The target is the ParE toxin of the parDE type II toxin-antitoxin system of Flavobacterium nitrogenifigens. The site is a helical surface where hydrophobic side chains lie between acidic residues and lysines. The binder is an antibody Fv. No design described here has been made or assayed, so all structures and binding effects are predictions.

Target sequence: MNYKIIVSPIALTNIEEALEYYILKVSKKVALDFLNDYKKVYKALQINPFYQFHDTNYRYLPFKKFPYVAFFIVDELSKTVFLNAIFHTSQNPEKYPVR

Starting binder: VH: EVQLVQSGAEVKKPGESLRISCKGSGYTFTKYNIEWVRQMPGKGLEWMGDIRTRDSDTNYSPSFQGHVTISADKSISTAYLQWSSLKASDTAMYYCARSRGRLFSYFDYWGQGTLVTVSS VL: DIVMTQTPLSLPVTPGEPASISCKSSQSLSYGPDDPAGLTWYLQKPGQSPQLLIYWGEFLASGVPDRFSGSGSGTDFTLKISRVEAEDVGVYYCQNGGTELPTFGQGTKLEIK

Here is the predicted structure of the unmutated complex.
């Protein structure tokens, strides 16, 4: 039994910007490793999304290998995860989603 | 809302020039590439080339290198596909599409298409 | 150029039944067995522009029903529809996005029989 993942335009842009960064500044292989780390986060959210809350409404899940954190909301009634943002851990906390 | 709006259908004769357009709206034009795709009548999709709109760097399919010119005017969020001398074999539907980059790319929004008919 | 080969080219399906489309690349689109592939799937419905279904091998585009799934790695990739519906008719294309020179498969026409 899996949760449906809806990736926001903001979250997809965050991932694409990280990919661009790693392709340009590091290597194609490191960019692929980042995508694989994202894939692991995505699969984890599909299986069991009830991770720790960041605030009242947003939960978070750190990436395993890369310094990024996924922020999301779980709707249990529809069995849906709304993946709202993916931020680098050094980014200003005021940019994190709040409700 | 992201939109790619292409110029209207064209009926041309062999040897004539043509430029068709693709105008992007609802997003930052210079953050995305514009891709051009040909679909000949009854046939599949063929990638023709792209332009990185930030600096107008172009990349062409070997099959189309030298046959078409891709350009953009970022001041009006518009990309162009151009022929200097059309051939009957250029009769096709031409789509523009948007991508974030050239590696791991996927085309998330597509224009409505521009039908080009080249006949005597 | 990376050649993308789709099978079958024509796929008649009874509504409610599963469908599977294969796409093979002439070179690997993955760097390792678990890496996401630079593979994309599109659907072109009759009289419409192509639309994105699956990106990075397995991720559903916004608004795409979860009866669609993508899988595979290396040179072998599969699009699956768990239960075909009437609105799924059209031509499915795979695309190489693993190089700076994207190439499409020939297309698979899915029809309701």
């Amino acid at each position: 039994m899996n949760y449906k993942i809806i990736v926001s335009p903001i979250a997809l842009t965050n991932i694409e910007e990280a990919l661009e960064y790693y392709i340009l500044k590091v290597s194609k292989k490191v960019a692929l490793d980042f995508l694989n780390d994202y894939k692991k986060v995505y699969k984890a959210l599909q299986i069991n999304p009830f991770y720790q809350f960041h605030d009242t409404n947003y939960r978070y899940l750190p990436f395993k290998k890369f310094p990024y954190v996924a922020f999301f909301i779980v709707d249990e009634l529809s069995k849906t995860v709304f993946l709202n943002a993916i931020f680098h851990t050094s980014q200003n906390p005021e940019k994190y989603p709040v409700r | 809302e992201v939109q790619l709006v292409q110029s209207g259908a064209e009926v041309k004769k062999p040897g004539e020039s043509l430029r068709i357009s693709c105008k992007g709206s609802g997003y930052t034009f210079t953050k995305y590439n514009i891709e051009w795709v040909r679909q000949m009548p009854g046939k599949g999709l063929e990638w023709m080339g792209d332009i990185r709109t930030r600096d107008s760097d172009t990349n062409y399919s070997p099959s189309f290198q030298g046959h078409v010119t891709i350009s953009a005017d970022k001041s009006i969020s518009t990309a162009y596909l151009q022929w200097s001398s059309l051939k009957a074999s250029d009769t096709a539907m031409y789509y523009c599409a948007r991508s974030r980059g050239r590696l791991f790319s996927y085309f998330d929004y597509w224009g409505q298409g521009t039908l080009v008919t080249v006949s005597s | 150029d990376i050649v993308m080969t789709q099978t079958p080219l024509s796929l008649p399906v009874t509504p409610g039944e599963p469908a599977s489309i294969s796409c093979k690349s002439s070179q690997s689109l993955s760097y390792g067995p678990d890496d996401p592939a630079g593979l994309t799937w599109y659907l072109q419905k009759p009289g419409q522009s192509p639309q994105l279904l699956i990106y990075w091998g397995e991720f559903l585009a916004s608004g795409v029903p979860d009866r669609f799934s993508g899988s595979g790695s290396g040179t072998d990739f599969t699009l699956k529809i768990s239960r075909v519906e009437a609105e799924d008719v059209g031509v499915y294309y795979c695309q190489n996005g693993g190089t700076e020179l994207p190439t499409f498969g020939q297309g698979t026409k899915l029809e309701i029989k």

Binder residues carry H: for the heavy chain or L: for the light chain, while target residues have no prefix. Numbering is sequential along each chain and follows no antibody scheme. Each mutant is built on, and compared with, the baseline: the best design so far, initially the starting binder.

The H:p.Arg100Asn + H:p.Leu103Ile + L:p.Glu58Asp mutant is predicted to lose a great deal of affinity. In the baseline, H:Arg100 of CDR-H3 rests against Glu16 and forms a salt bridge with Glu20, H:Leu103 lies on Ile23 and Lys28, and L:Glu58 of CDR-L2 pairs with Lys39 and Lys43. The mutant has no reliable binding pose, so its contacts cannot be read. Asparagine removes a positive charge and aspartate shortens a negative side chain, which could weaken salt bridges at both ends of the site, but the three effects cannot be separated.

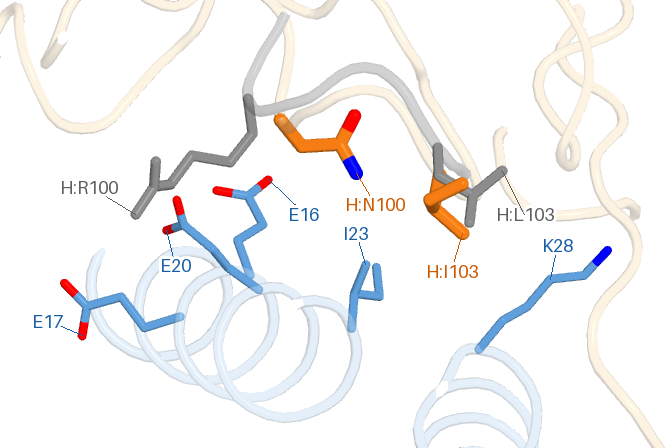
H:p.Leu103Ile and H:p.Arg100Asn with Glu16, Glu20, Ile23 and Lys28, showing old side chains in gray, new ones in orange and target residues in blue. Here and below, any dashes link polar atoms that lie close in one sampled model; some don't hold up in repeat predictions, and the text doesn't count them.

Predicted affinity after H:p.Tyr32Phe + H:p.Tyr106Phe + L:p.Asp35Ser: greatly reduced. H:Tyr32 of CDR-H1 only grazes Thr13 and Glu16, whereas H:Tyr106 of CDR-H3 hydrogen-bonds to Glu16. L:Asp35 of CDR-L1 sits near the like charge of Asp33. Serine should relieve that repulsion, but both phenylalanines lack a hydroxyl, and no convincing complex emerges. Losing the bond to Glu16 is one possible cause.

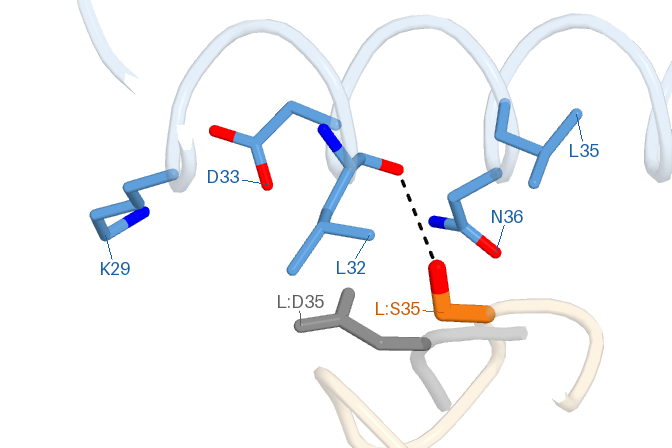
L:p.Asp35Ser with Lys29, Leu32, Asp33, Leu35 and Asn36.

The complex with the binder bearing L:p.Trp56Ile is predicted to be far looser than with the baseline. L:Trp56, in CDR-L2, covers a hydrophobic patch made of Leu12, Ile15, Leu19 and Leu35. With isoleucine, the binder finds no dependable position on the target. This small, branched side chain is hydrophobic too, but probably cannot span the surface that the flat indole does.

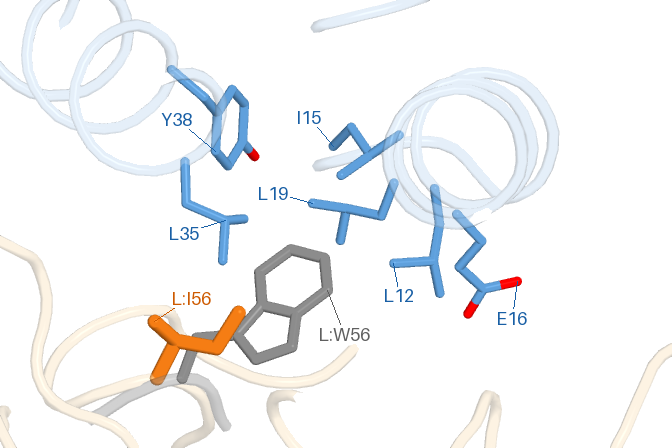
L:p.Trp56Ile with Leu12, Ile15, Leu19 and Leu35.

Versus the baseline, L:p.Pro36His is expected to bind worse. L:Pro36 of CDR-L1 nestles against Leu35 and Asn36. Histidine leaves both and merely brushes Lys39, although neighboring L:Asp35 gains contact with Leu32. The larger, polar ring may fit poorly where the loop approaches the helix.

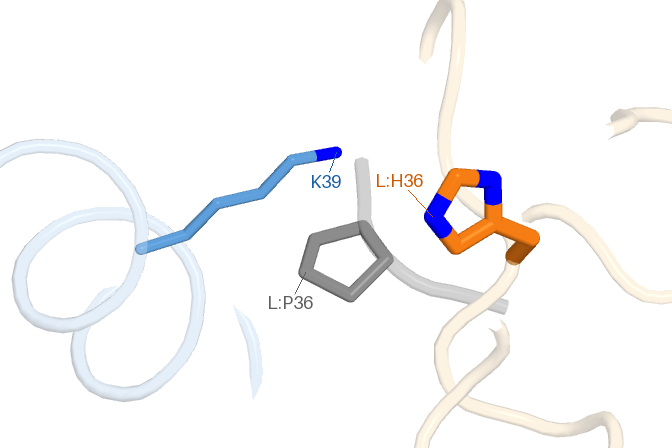
L:p.Pro36His with Lys39, the old binder superimposed on the new pose.

In the L:p.Tyr31Phe + L:p.Asp34Glu + L:p.Phe59Trp mutant, modelled binding is much weaker than in the baseline. In CDR-L1, L:Tyr31 hydrogen-bonds to Lys28 and lies along Lys28, Lys29 and Leu32, while L:Asp34 just reaches Asn36 and Lys39. L:Phe59 of CDR-L2 fits against Tyr38, Lys39 and Tyr42. Each mutation looks conservative, yet together they leave the pose uncertain. Crowding by the larger tryptophan is plausible, though this mutant does not isolate it.

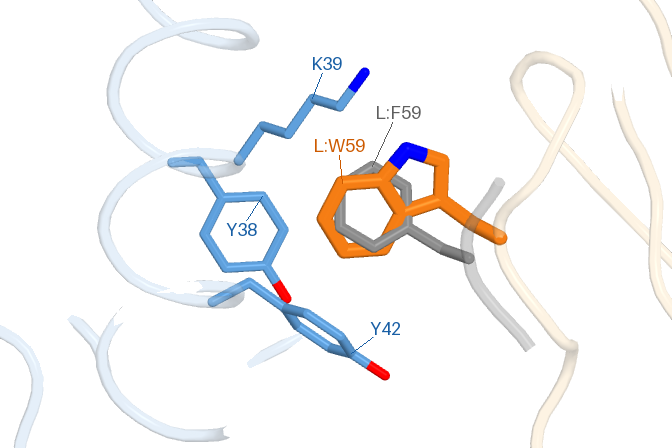
L:p.Phe59Trp with Tyr38, Lys39 and Tyr42.

The L:p.Trp56Phe mutant is predicted to suffer a large drop in affinity. Phenylalanine keeps an aromatic ring at the position facing Leu12, Ile15, Leu19 and Leu35, but the complex can no longer be modelled with confidence. Aromatic character alone seems insufficient, and the breadth of tryptophan's fused rings may be what matters.

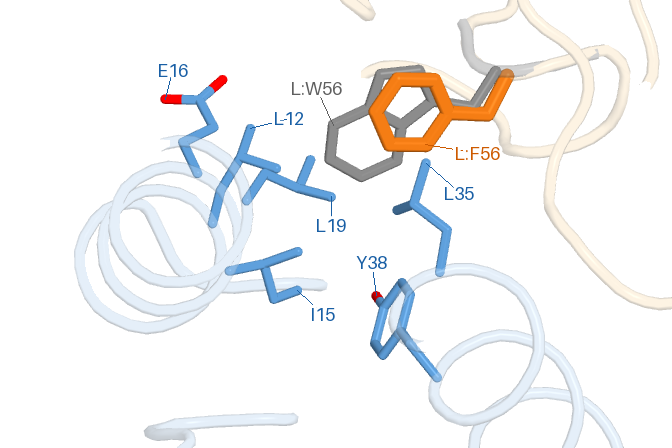
L:p.Trp56Phe, superimposed on the earlier design's pose, with Leu12, Ile15, Leu19 and Leu35.

Computed affinity after H:p.Tyr32Phe alone: reduced. The faint contact of H:Tyr32 with Thr13 and Glu16 disappears. Elsewhere, H:Arg100 gains a salt bridge with Glu17 and L:Asp35 meets Leu32, so the contacts do not readily explain the decline. This mutation may account for part of the larger loss seen when it was combined with H:p.Tyr106Phe + L:p.Asp35Ser.

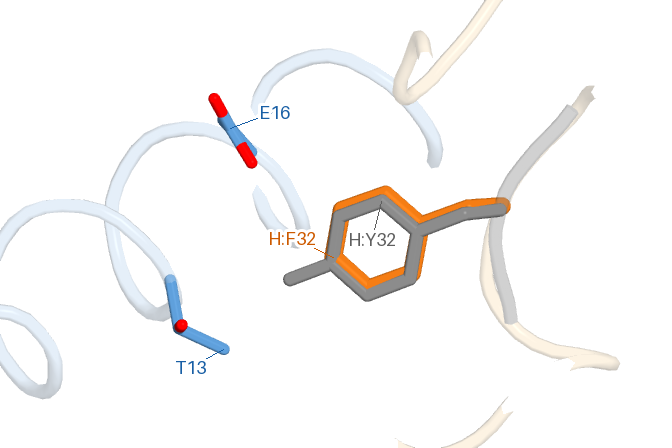
H:p.Tyr32Phe with Thr13 and Glu16.

With L:p.Phe59Tyr, the modelled complex is much looser than with the baseline. Only a hydroxyl is added to the ring that sits against Tyr38, Lys39 and Tyr42, yet no trustworthy pose remains. There may be no room for it, or it may be buried without a hydrogen-bonding partner.

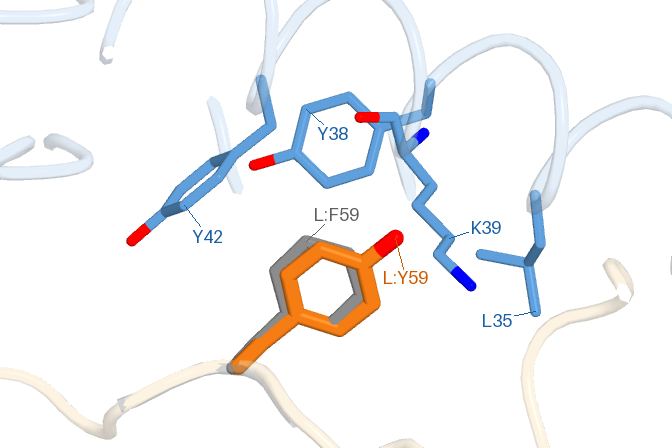
L:p.Phe59Tyr, superimposed on the earlier design's pose, with Leu35, Tyr38, Lys39 and Tyr42.

Against the baseline, L:p.Pro36Gln is predicted to bind less well. Like histidine, glutamine gives up proline's contacts with Leu35 and Asn36 and only skims Lys39. A long, flexible amide appears to be a poor substitute for a compact ring at this point in CDR-L1.

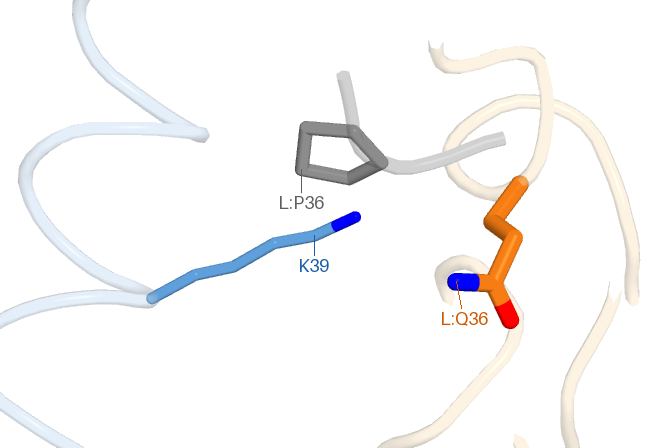
L:p.Pro36Gln with Lys39, the old binder superimposed on the new pose.

In the H:p.Phe104Trp + L:p.Asp34Leu + L:p.Gly98Arg mutant, the predicted hold on the target is far weaker than in the baseline. H:Phe104 of CDR-H3 sits among Ile23, Lys28, Leu32 and Leu35, and the backbone of L:Gly98 in CDR-L3 hydrogen-bonds to Lys28. L:Asp34 is marginal to the interface. The mutant cannot be placed reliably. Tryptophan might overfill its space and arginine would bring bulk and a like charge toward Lys28, but neither is tested alone.

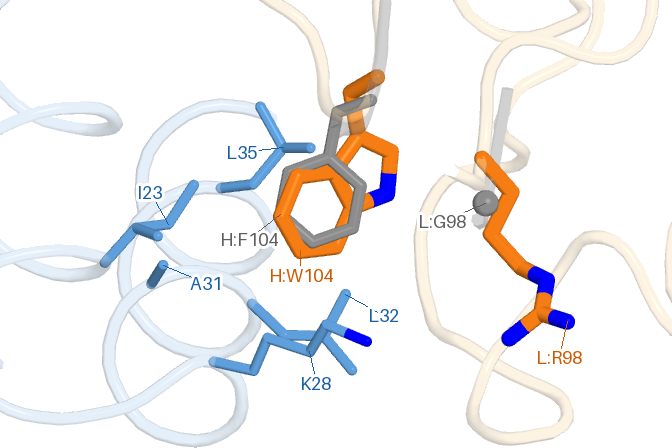
H:p.Phe104Trp and L:p.Gly98Arg with Ile23, Lys28, Ala31, Leu32 and Leu35.

The L:p.Phe59Pro mutant is expected to lose much of its affinity. Proline removes the ring that meets Tyr38, Lys39 and Tyr42 and also constrains the CDR-L2 backbone. Either change could explain why the binding mode becomes ill-defined. With both tyrosine and proline faring poorly, the position appears to need a close match in shape.

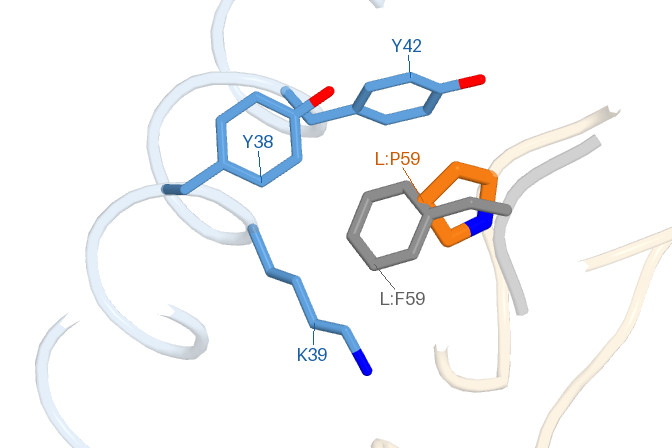
L:p.Phe59Pro with Tyr38, Lys39 and Tyr42.

Predicted affinity after L:p.Pro36Thr: about unchanged. Threonine also loses Leu35 and Asn36 and touches Lys39 only lightly, while L:Asp35 picks up Leu32. These are the same changes seen with histidine, so contacts do not explain the different outcome. Threonine's smaller size may be easier for the loop to accommodate. With no clear gain, the baseline keeps proline.

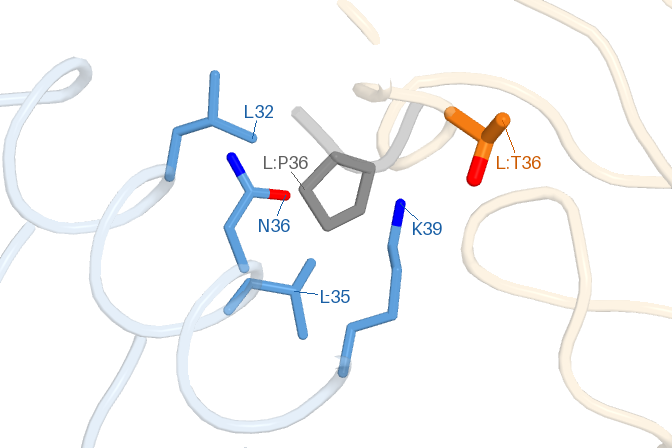
L:p.Pro36Thr with Leu32, Leu35, Asn36 and Lys39.

The complex formed with L:p.Trp56Leu is computed to be far looser than the baseline complex. Leucine is chemically well matched to Leu12, Ile15, Leu19 and Leu35, but like isoleucine and phenylalanine it yields no credible pose. All three are smaller than tryptophan, which supports the idea that this patch needs broad coverage.

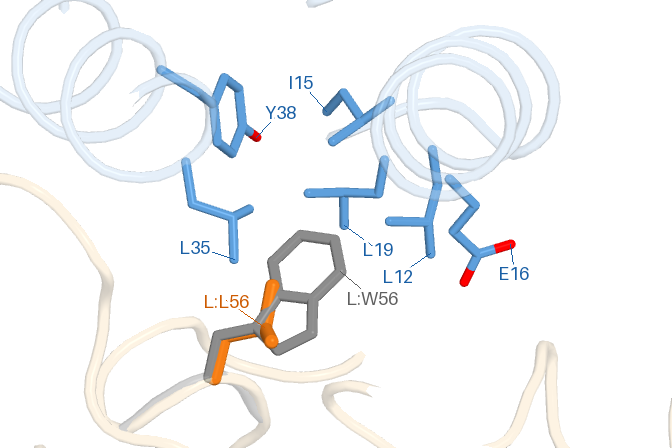
L:p.Trp56Leu, superimposed on the earlier design's pose, with Leu12, Ile15, Leu19 and Leu35.

Versus the baseline, H:p.Gly101Val is expected to bind better. H:Gly101 in CDR-H3 has no side chain and makes no lasting contact with the target. Valine settles against Glu20 and Ile23, adding nonpolar contact without displacing an existing side chain. Replacing glycine may also stiffen the loop and lower the cost of ordering it. This mutant becomes the baseline.

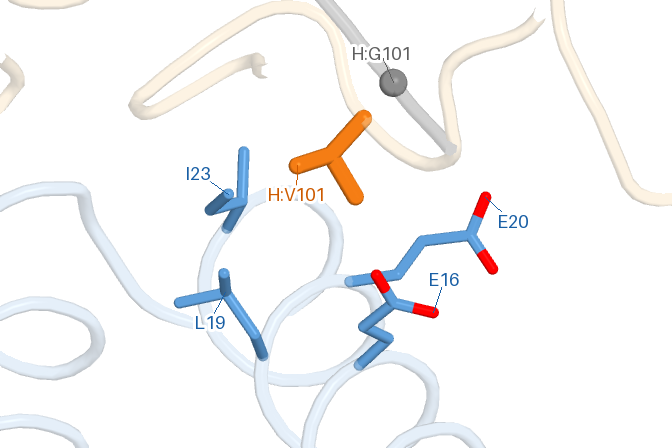
H:p.Gly101Val with Glu16, Leu19, Glu20 and Ile23.

In the H:p.Asp108Gln mutant, predicted binding is stronger than in the baseline. H:Asp108, near the end of CDR-H3, has no persistent contact, and glutamine only just reaches Leu12 and Glu16. So light a touch hardly explains the gain. A likelier reason is the removal of a negative charge near an acidic stretch of the target. The mutation joins H:p.Gly101Val in the baseline.

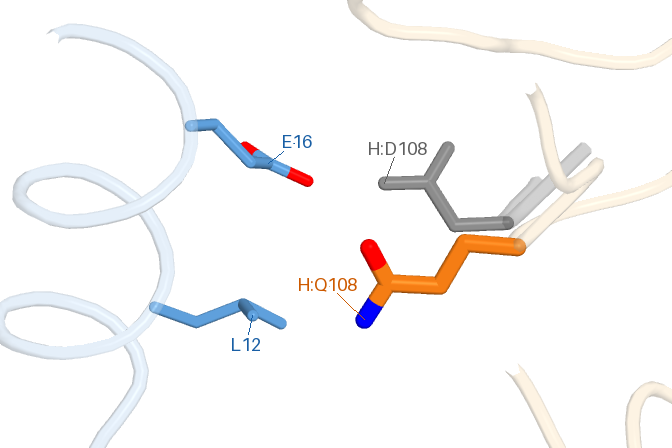
H:p.Asp108Gln with Leu12 and Glu16.

The L:p.Trp56Thr mutant is predicted to lose affinity heavily. In the current baseline, L:Trp56 lies on Ile15, Leu19 and Leu35, whereas threonine makes no steady contact at all. L:Glu58 also stops packing against Lys39, and L:Asp35 comes close to the like-charged Asp33. The tryptophan therefore seems to help position the surrounding light-chain loops as well as covering its own patch.

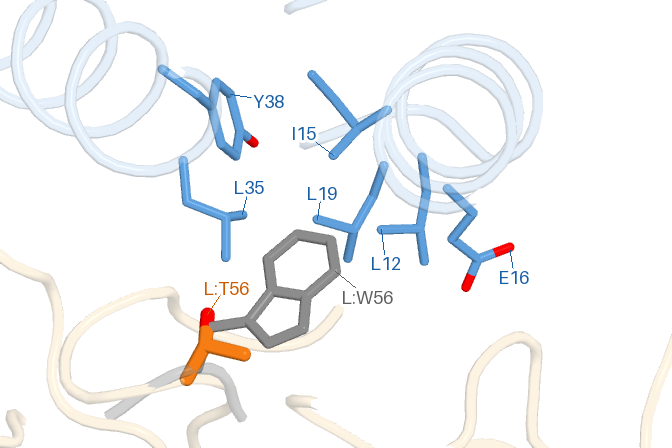
L:p.Trp56Thr with Leu12, Ile15, Leu19 and Leu35.

Modelled affinity after H:p.Asn33Ile + H:p.Arg100Lys + L:p.Tyr31Pro: improved. Position H:33 in CDR-H1 stays off the target with either side chain. H:Lys100 preserves arginine's salt bridge with Glu20 and its contact with Glu16, and now lies against Glu17 and Glu20 too. L:Tyr31, which in this baseline rests on Lys28, Lys29 and Leu32, gives way to a proline that retains only Leu32. Meanwhile, L:Pro36 gains Lys39 and L:Trp56 gains Tyr38. Lysine may fit the acidic cluster better, or proline may reshape CDR-L1 favorably, but no single mutation can be credited. All three enter the baseline.

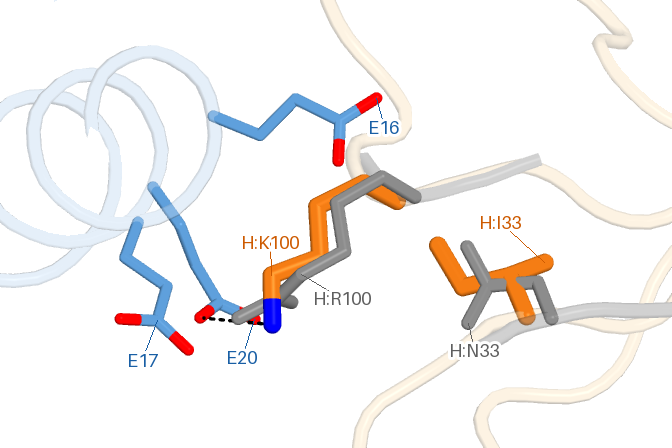
H:p.Arg100Lys and H:p.Asn33Ile with Glu16, Glu17 and Glu20.

With L:p.Phe59Val, the predicted complex is much looser than with the baseline. Valine loses all of phenylalanine's contacts with Tyr38, Lys39 and Tyr42, presumably because it is too short. The interface rearranges: L:Asp35 forms a salt bridge with Lys39, and a backbone hydrogen bond to that lysine passes from L:Asp34 to L:Trp56. H:Lys100 no longer packs against Glu20, nor L:Pro36 against Leu35. The new polar contacts apparently cannot make up for the lost packing.

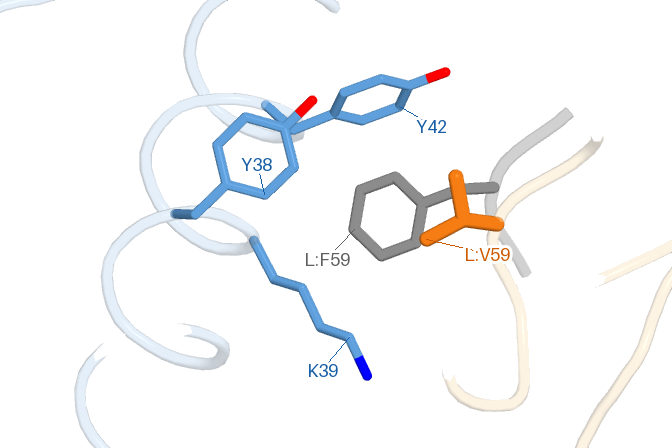
L:p.Phe59Val with Tyr38, Lys39 and Tyr42.

The best design overall carries H:p.Asn33Ile + H:p.Arg100Lys + H:p.Gly101Val + H:p.Asp108Gln + L:p.Tyr31Pro. It is predicted to bind far better than the starting binder, and its interface is modelled with confidence.

Final binder: VH: EVQLVQSGAEVKKPGESLRISCKGSGYTFTKYIIEWVRQMPGKGLEWMGDIRTRDSDTNYSPSFQGHVTISADKSISTAYLQWSSLKASDTAMYYCARSKVRLFSYFQYWGQGTLVTVSS VL: DIVMTQTPLSLPVTPGEPASISCKSSQSLSPGPDDPAGLTWYLQKPGQSPQLLIYWGEFLASGVPDRFSGSGSGTDFTLKISRVEAEDVGVYYCQNGGTELPTFGQGTKLEIK

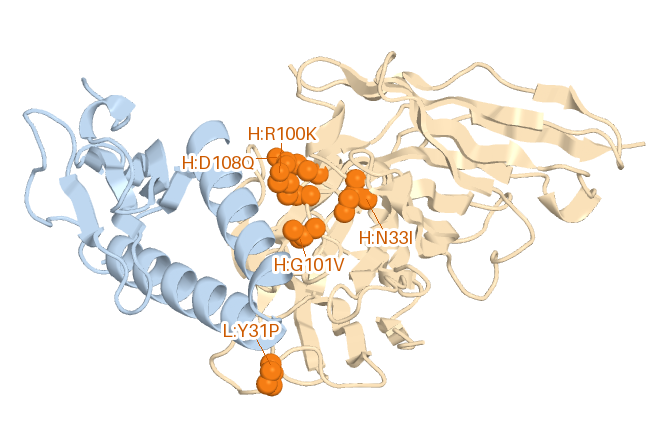
The whole final complex, with the target in pale blue, the binder in pale orange and side chains that differ from the start as orange spheres.

For this target, the predictions favor two aromatic anchors in CDR-L2: tryptophan at L:56 over Ile15, Leu19, Leu35 and Tyr38, and phenylalanine at L:59 against Tyr38, Lys39 and Tyr42. Every replacement tried at either position, however conservative, comes with a large predicted loss.

Along the acidic helix, they favor a long, positive side chain at H:100 to pair with Glu20, a small hydrophobic valine at H:101 against Ile23, and neutral glutamine over aspartate at H:108. The final model also uses H:Phe104 on Leu19, Leu32 and Leu35, H:Leu103 and the L:Gly98 backbone at Lys28, H:Tyr106 bonded to Glu16, and L:Glu58 paired with Lys39 and Lys43. These five were changed only in combinations, so their individual importance is less certain.

CDR-L1 appears more adaptable, accepting proline at L:31 alongside two other mutations, and proline or threonine at L:36. The predictions argue against larger polar residues at L:36, against removing the hydroxyl of H:Tyr32 and, above all, against shrinking L:Trp56 or reshaping L:Phe59.